# Binding the mixed surface of a SprT-like domain

The target is a SprT-like domain-containing protein, and the binder is a 70-residue minibinder. The chosen site poses a mixed chemical problem. Target residues Ile10, Ile83, Pro92 and Tyr95 offer greasy surface, while His12, His80 and His81 are polar rings that can also hydrogen-bond. Lysines 49 and 52 flank Gly50 on one side, and Glu84, Asp86 and Glu91 make another part acidic. A binder has to cover the greasy patches without leaving the polar and charged groups unanswered.

Target sequence: MKIEKIKLPIYHGTLIVIKTKKMSKVAAKYDLKNCDDCDAITFVRSNKKGIKKYFVAFENAKPSIIAHETVHVVNYIYQHHCIELDRFNDEPQAYLTGFIFDEIYKSLNKKNGNKQQ

Starting binder sequence: DDDDDRLFREVKAAAEAWLAQNPDASEELRERVRSTLRFLESAAKSEEPAIRDLHRQQARRFLRLLERAR

The predicted pose of the binder on its target:
Amino acid sequence: MKIEKIKLPIYHGTLIVIKTKKMSKVAAKYDLKNCDDCDAITFVRSNKKGIKKYFVAFENAKPSIIAHETVHVVNYIYQHHCIELDRFNDEPQAYLTGFIFDEIYKSLNKKNGNKQQ
Amino acid sequence: DDDDDRLFREVKAAAEAWLAQNPDASEELRERVRSTLRFLESAAKSEEPAIRDLHRQQARRFLRLLERAR
């Protein structure tokens, strides 16, 4: 199980990316239900000061799976800040989505593929 | 920029007043107010025009929400 912590700009809190060979280990560590056959899962925890940690865990790092979980993370961040989706001003959502996707992708491929800083 | 700074100061004052007036509100609701204020502060100072637009839109919306929740 590999865990990486990424600070969120502007929105604050921490994105926590977990790479695992077996999701049941993540489910046991974080007391998660209904993860028996999950390729990935997104969940949120708060510290005692109320600061959010946004967890995403992956057995499978296909881009489509990363994109799916990215949507969940963005929605949790927006919900925490009382931001509603706005189809007339969606550039901030697009930037956040791109940032979350890129950070997850880099974290999951850090040993093999990320040659740029 | 001056207008963004004025708007954020107004939102900050309203959010801090709401927190002081609502000590018995749920910790979840109180943290959402604090977290939204932190987000708005960062967005107001962003170099990205789209993020500054988000700040303006959400700050005005947040002011209305705070006024109704008094």

The binder meets this surface with helix 2, helix 3 and the loop between them. Structures and outcomes alike are computed: every change in binding described here is a prediction, not a measurement. Each trial is compared with the baseline, the best design so far, which at first is the starting design.

## Trial 1: Arg32 to Tyr

Arg32, on binder helix 2, hydrogen-bonds to the backbone of target Gln79 and packs against target Cys82. The mutation replaces its long, charged side chain with an aromatic ring.

The variant ranks lower than the baseline, which stays unchanged. The model settles on no pose firm enough to show what Tyr32 touches. A plausible reason is that Tyr, with a single hydroxyl, is a poor stand-in for Arg's charged, hydrogen-bonding end.

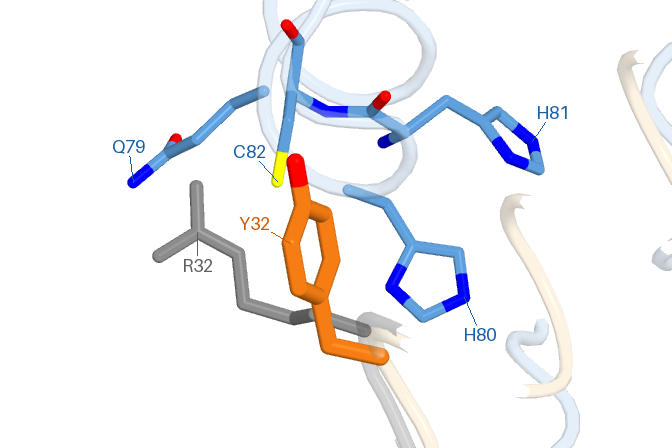
Arg32 to Tyr laid onto the earlier design's pose, with the old side chain in gray, the new one in orange and target residues Gln79, His80, His81 and Cys82 in blue. The close-ups each come from a single predicted structure, whose polar contacts are dashed; the text counts only contacts that most of the models share.

## Trial 2: Leu54 to Gln and Gln58 to Asn

Both positions lie on binder helix 3. Leu54 packs on target Ile83 and Pro92, and Gln58 packs on target Ile83. The mutations put an amide at 54 and shorten the one at 58.

The pair is predicted to strengthen binding and becomes the new baseline. Gln54 keeps its contact with Pro92 and hydrogen-bonds to target Tyr11 and Tyr78; Asn58 still packs on Ile83 and hydrogen-bonds to the backbone of target His81. The added polar contacts probably outweigh the lost greasy one, though the two mutations are not separated.

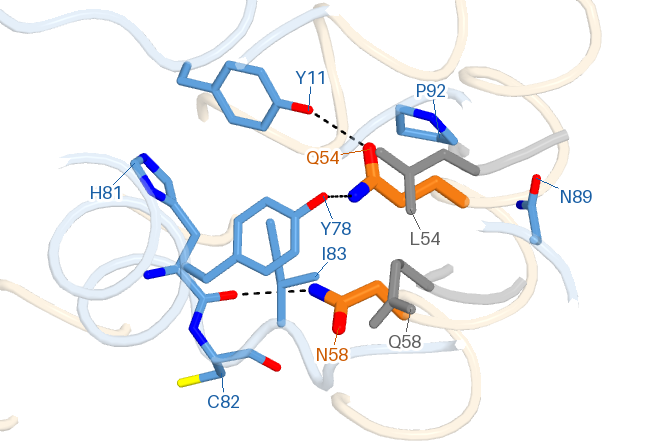
Leu54 to Gln and Gln58 to Asn, with target residues Tyr11, Tyr78, His81, Cys82, Ile83, Asn89 and Pro92.

## Trial 3: Ser35 to Ala and Phe39 to Leu

Ser35, on helix 2, hydrogen-bonds to target His80 and His81 and packs on His80. One turn along, Phe39 packs on target Ile10, Tyr11, His81 and Ile83. The mutations remove a hydroxyl and an aromatic ring.

This pair is predicted to weaken binding, so the baseline stands. No reliable pose emerges from which to read new contacts. Ala cannot hydrogen-bond to the histidines through its side chain, which may be part of the cost; the share due to Leu39 is unknown.

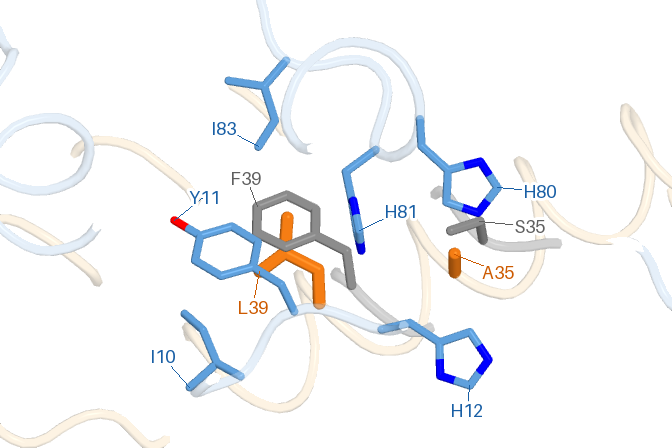
Ser35 to Ala and Phe39 to Leu, with target residues Ile10, Tyr11, His12, His80, His81 and Ile83.

## Trial 4: Glu31 to His and Arg38 to Thr

Glu31 packs on target Gly50 near the start of the helix 2 interface, and Arg38 packs on target His12 further along. The mutations bring a ring to 31 and a much shorter side chain to 38.

The variant ranks lower, and neither mutation is kept. Its predicted pose is too uncertain to assign contacts. Thr38 may simply be too short to cover His12 as Arg does, but the trial cannot tell this effect from that of His31.

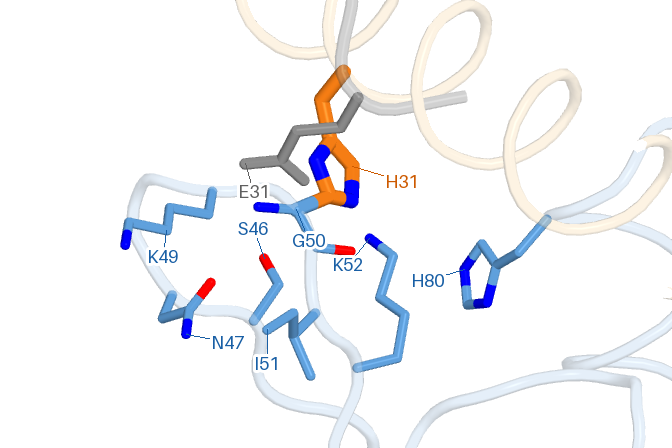
Glu31 to His, with target residues Ser46, Asn47, Lys49, Gly50, Ile51, Lys52 and His80.

## Trial 5: Thr36 to Tyr and Ala50 to Leu

Thr36, on helix 2, hydrogen-bonds to the backbone of target His81 and packs on that residue. Ala50, at the start of helix 3, packs on target Glu91 and Pro92, while its own backbone hydrogen-bonds to target Asn89. Both mutations add considerable bulk.

Together they are predicted to weaken binding greatly, and the baseline is retained. The model cannot place the variant with confidence. Crowding is the likeliest explanation, since both original side chains are small and already in contact with the target.

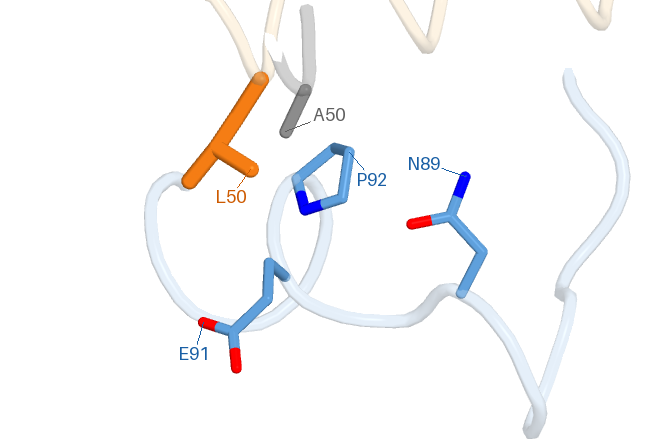
Ala50 to Leu, with target residues Asn89, Glu91 and Pro92.

## Trial 6: Ser35 to Tyr

Ser35 returns, this time alone. In the baseline it hydrogen-bonds to target His80 and His81 and packs on His80. Tyr keeps a hydroxyl but sets it at the end of a large ring.

The variant ranks far lower, leaving the baseline as it was. Its contacts cannot be read, for want of a dependable pose. The result suggests that a hydroxyl alone is not enough here, and that the side chain must also be small.

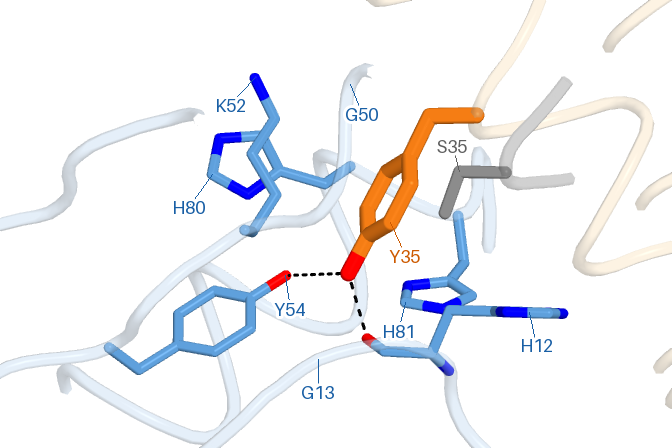
Ser35 to Tyr, with target residues His12, Gly13, Gly50, Lys52, Tyr54, His80 and His81.

## Trial 7: Ser46 to Ile and Asn58 to Met

Ser46, in the loop between the helices, makes only marginal contact with target Ile10. Asn58, on helix 3, packs on target Ile83 and hydrogen-bonds to the backbone of target His81. Both mutations exchange a polar side chain for a greasy one.

The pair is predicted to weaken binding severely, and both mutations are dropped. With no trustworthy pose, the contacts do not explain the size of the loss or show which mutation causes it.

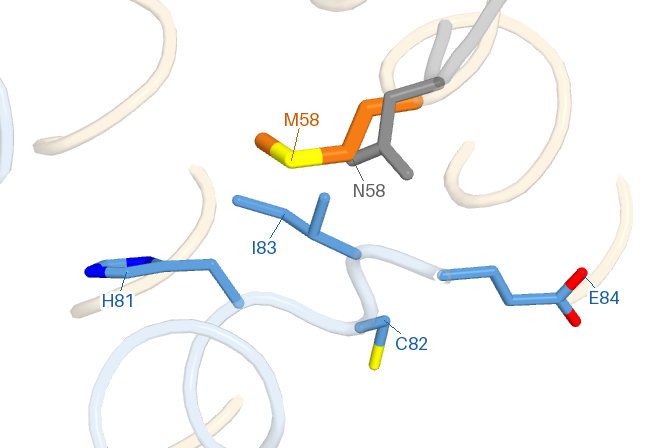
Asn58 to Met, with target residues His81, Cys82, Ile83 and Glu84.

## Trial 8: Arg38 to Tyr and Ser42 to Arg

Both residues sit on helix 2. Arg38 packs on target His12; Ser42 packs on target Ile10 and hydrogen-bonds to His12.

The double variant ranks higher and is the new baseline. Tyr38 now packs on target Ile10, Tyr11 and His12, while Arg42 keeps only the Ile10 contact. Ser35 gains contact with His12 but loses its hydrogen bond to His81, and Gln54 and Asn58 lose theirs to Tyr11 and the His81 backbone. The broader aromatic contact at 38 may compensate, though Arg42 is not tested separately.

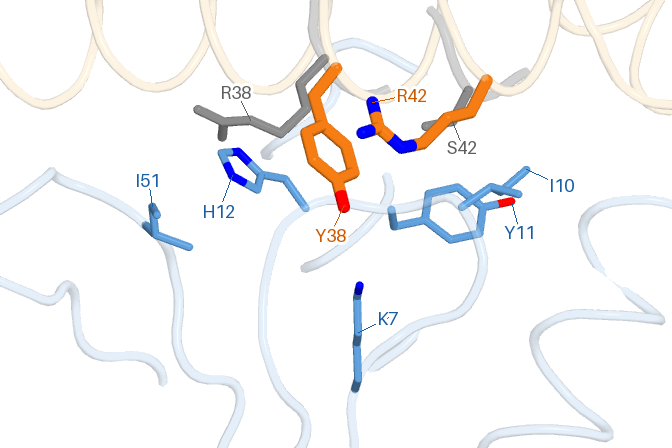
Arg38 to Tyr and Ser42 to Arg, with target residues Lys7, Ile10, Tyr11, His12 and Ile51.

## Trial 9: Glu31 to Tyr and Arg42 to Leu

Glu31 now packs on target Gly50 and Lys52, and Arg42 on target Ile10. The mutations place a large ring at 31 and a purely greasy side chain at 42.

Predicted binding falls sharply, so neither mutation is carried forward. No clear pose supports a new set of contacts. A large ring may fit poorly beside Gly50, but Leu42 could equally contribute.

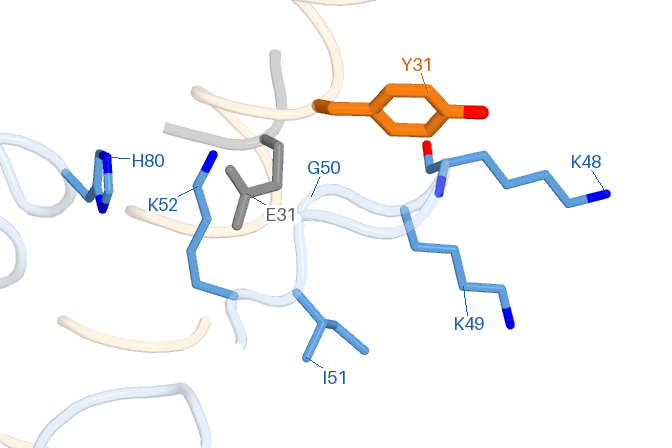
Glu31 to Tyr, with target residues Lys48, Lys49, Gly50, Ile51, Lys52 and His80.

## Trial 10: Glu48 to Met

Glu48 lies in the loop leading into helix 3, at the fringe of the interface, where it only grazes target Tyr95. The mutation removes a negative charge and supplies a flexible, greasy side chain.

This single mutation is predicted to strengthen binding and joins the baseline. Met48 packs properly on Tyr95. An uncharged side chain probably suits the aromatic ring better than a carboxylate does.

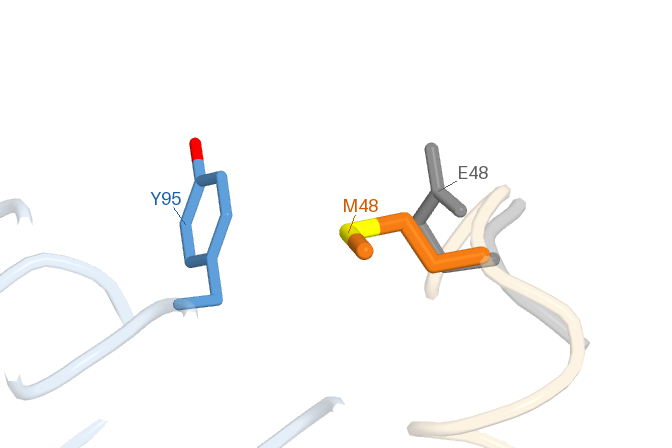
Glu48 to Met, with target residue Tyr95.

## Trial 11: Asn58 to Ser

Asn58 packs on target Ile83 from helix 3, having lost its earlier hydrogen bond to the His81 backbone. Ser is smaller but still polar.

The variant ranks level with the baseline, which keeps Asn58. Ser58 has only a marginal contact with Ile83, so that packing probably contributes little to predicted binding.

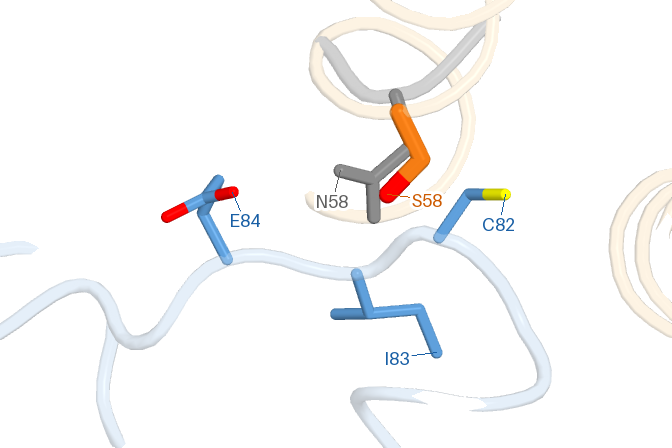
Asn58 to Ser, with target residues Cys82, Ile83 and Glu84.

## Trial 12: Glu31 to Ser, Phe39 to Tyr and Arg42 to Asn

All three positions are on helix 2. Glu31 packs on target Gly50, Phe39 on target Ile10, Tyr11, His81 and Ile83, and Arg42 on Ile10.

The triple variant ranks higher and replaces the baseline. Ser31 still packs on Gly50 and hydrogen-bonds to its backbone and to target His80. Tyr39 preserves all of Phe39's packing, and Asn42 adds a hydrogen bond to the Ile10 backbone. Ser35 also packs on His81. Small polar groups at 31 and 42 may account for the gain, but the three mutations are not separated.

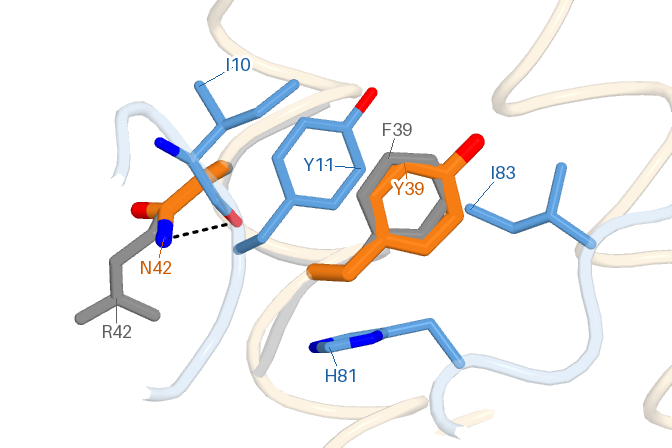
Phe39 to Tyr and Arg42 to Asn, with target residues Ile10, Tyr11, His81 and Ile83.

## Trial 13: Tyr38 to Ser and Arg61 to His

Tyr38 packs on target Ile10, Tyr11 and His12 and hydrogen-bonds to target Lys7. Arg61, on helix 3, hydrogen-bonds to the backbone of target Cys82, and packs on and forms a salt bridge with target Glu84.

The pair is predicted to weaken binding, and the baseline holds. Ser38 has no lasting contact with the target, and His61 only packs on Glu84. Gln54 trades its hydrogen bond to Tyr78 for one to the Asn89 backbone, while Leu65 gains contact with Cys82. Ser is probably too short to replace Tyr at 38.

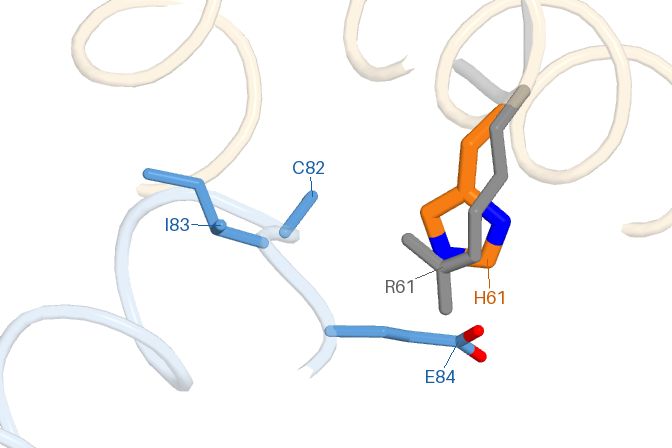
Arg61 to His, with target residues Cys82, Ile83 and Glu84.

## Trial 14: Asp53 to Arg and Gln57 to Arg

On helix 3, Asp53 makes marginal contact with target Asn89, and Gln57 with target Asp86 and Asn89. The mutations bring two positive charges to the acidic side of the site.

The variant ranks higher and becomes the baseline. Arg57 forms salt bridges with target Glu84 and Asp86, whereas Arg53 still only brushes Asn89. Gln54 also packs on Ile83, and Asn58 hydrogen-bonds to the Glu84 backbone. Opposite charges at 57 are the likely benefit, although Arg53 may help too.

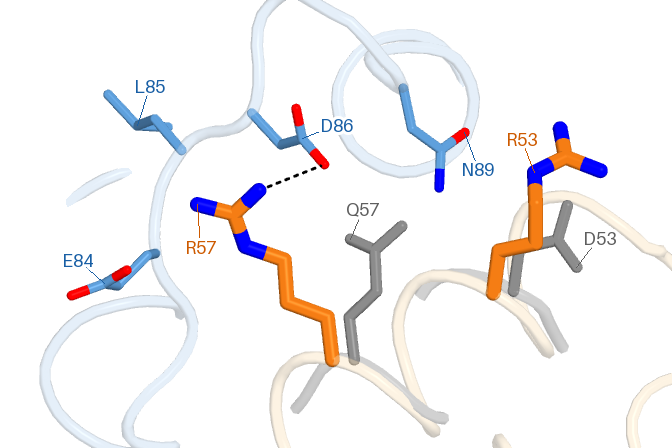
Gln57 to Arg and Asp53 to Arg, with target residues Glu84, Leu85, Asp86 and Asn89.

## Trial 15: Ser46 to Val

Ser46, in the interhelix loop, has no steady contact with the target in this baseline. Val makes the position greasy and slightly larger.

Alone, the mutation is predicted to weaken binding, and Ser46 remains. Val46 gains only a glancing contact with target Ile10. Meanwhile, Ile51 stops packing on Ile10 and Asn58 loses its hydrogen bond to the Glu84 backbone; these losses may explain the lower rank.

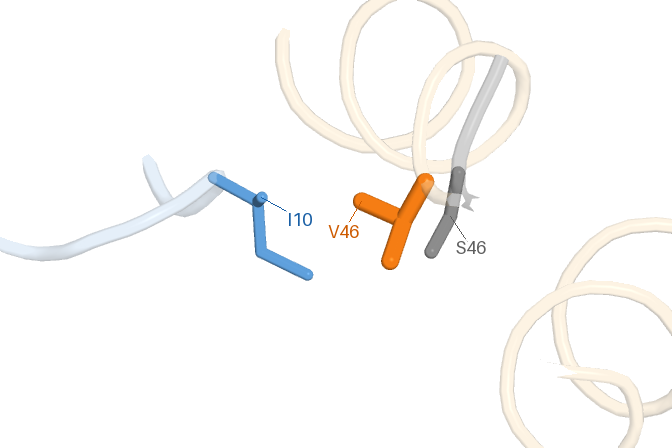
Ser46 to Val, with target residue Ile10.

## Trial 16: Ser35 to Gly and Thr36 to Gln

Ser35 hydrogen-bonds to target His12 and His80 and packs on His12 and His81. Its neighbor Thr36 hydrogen-bonds to the His81 backbone and packs on His81 and Cys82.

The pair ranks far lower, and the baseline is kept. Gly35 barely meets His12 and His81; Gln36 retains the backbone hydrogen bond but not the Cys82 contact. Ser31 exchanges its bond to His80 for one to the Lys49 backbone, Asn58 loses its bond to the Glu84 backbone, and Phe62 leaves Cys82. Gly has no side chain to hydrogen-bond, a likely part of the loss.

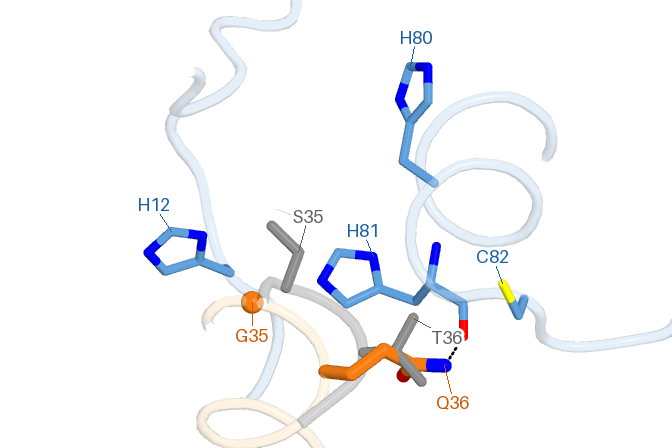
Thr36 to Gln and Ser35 to Gly, with target residues His12, His80, His81 and Cys82.

## Trial 17: Arg61 to Ile

Arg61 hydrogen-bonds to the backbone of target Cys82, and packs on and forms a salt bridge with target Glu84. Ile can offer neither the charge nor the hydrogen bond.

Predicted binding is essentially unchanged, and Arg61 stays in the baseline. Ile61 still packs on Glu84. Arg57 also pairs with Glu84, which may make the charge at 61 partly redundant.

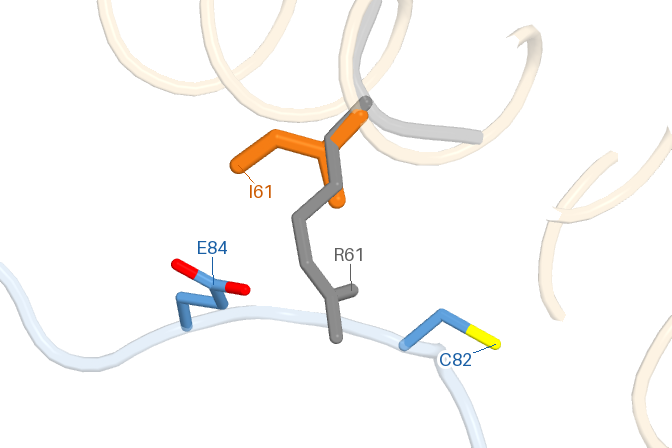
Arg61 to Ile, with target residues Cys82 and Glu84.

## Trial 18: Glu28 to Leu and Ser35 to Glu

Glu28, on helix 2, forms a salt bridge with target Lys52. Ser35 hydrogen-bonds to target His12 and His80 and packs on His12 and His81.

The double variant is predicted to bind far more weakly, and the baseline is unchanged. Leu28 hardly contacts Lys52. Glu35 keeps its contacts with His12 but loses those with His80 and His81, and Ser31 also loses His80. The missing charge pair and the bulkier side chain at 35 may both matter.

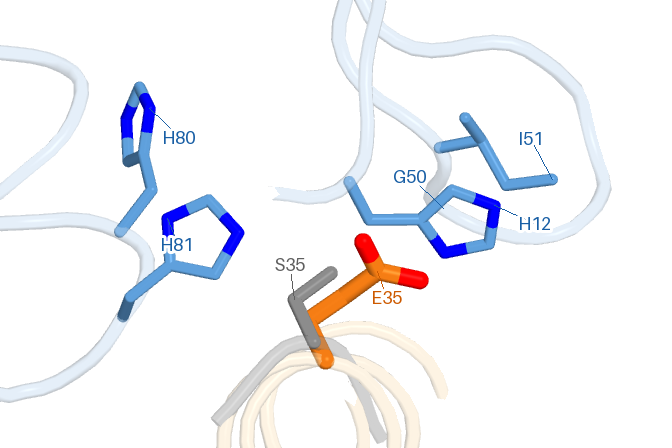
Ser35 to Glu, with target residues His12, Gly50, Ile51, His80 and His81.

## The final design

The best design overall is the one from trial 14. It ranks far higher than the starting design, and its interface is predicted with confidence.

Final binder sequence: DDDDDRLFREVKAAAEAWLAQNPDASEELRSRVRSTLYYLENAAKSEMPAIRRQHRRNARRFLRLLERAR

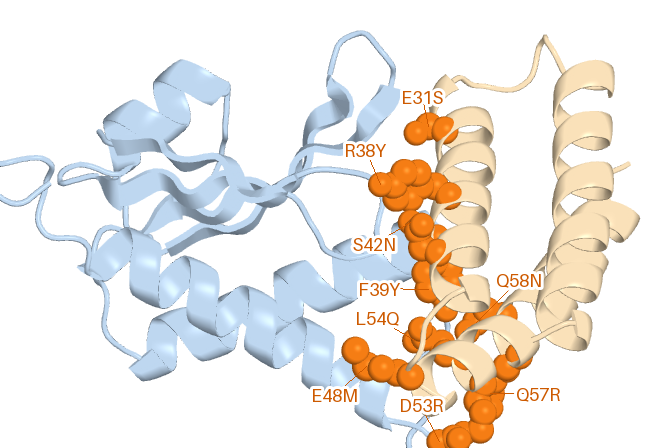
The whole final complex, with the target in pale blue, the binder in pale orange and the side chains that differ from the start as orange spheres.

## What this target wants from a binder

The predictions favor a small, hydroxyl-bearing side chain at binder position 35, facing target His12, His80 and His81. Tyr fails there alone, and Ala, Gly and Glu all appear in losing pairs. Thr36 beside it also seems best left small. At 31, Ser appears in a winning combination, whereas His and Tyr appear in losing ones.

Position 38 favors an aromatic side chain over target Ile10, Tyr11 and His12; short replacements accompany losses. Position 39 favors a ring, and 42 a polar side chain near the Ile10 backbone, but neither is tested alone. Arg32 is worth keeping for the Gln79 backbone.

In the loop, Met48 suits target Tyr95, while greasy residues at 46 are best avoided. On helix 3, Gln54 reaches Tyr78, and Arg57 answers acidic Glu84 and Asp86. Position 58 tolerates Asn or Ser, and 61 tolerates Ile, though His61 is untested alone. Glu28 offers a sensible partner for Lys52, but its value is not isolated. Overall, the predictions favor small polar groups by the histidines, rings over the greasy patch and positive charge by the acids.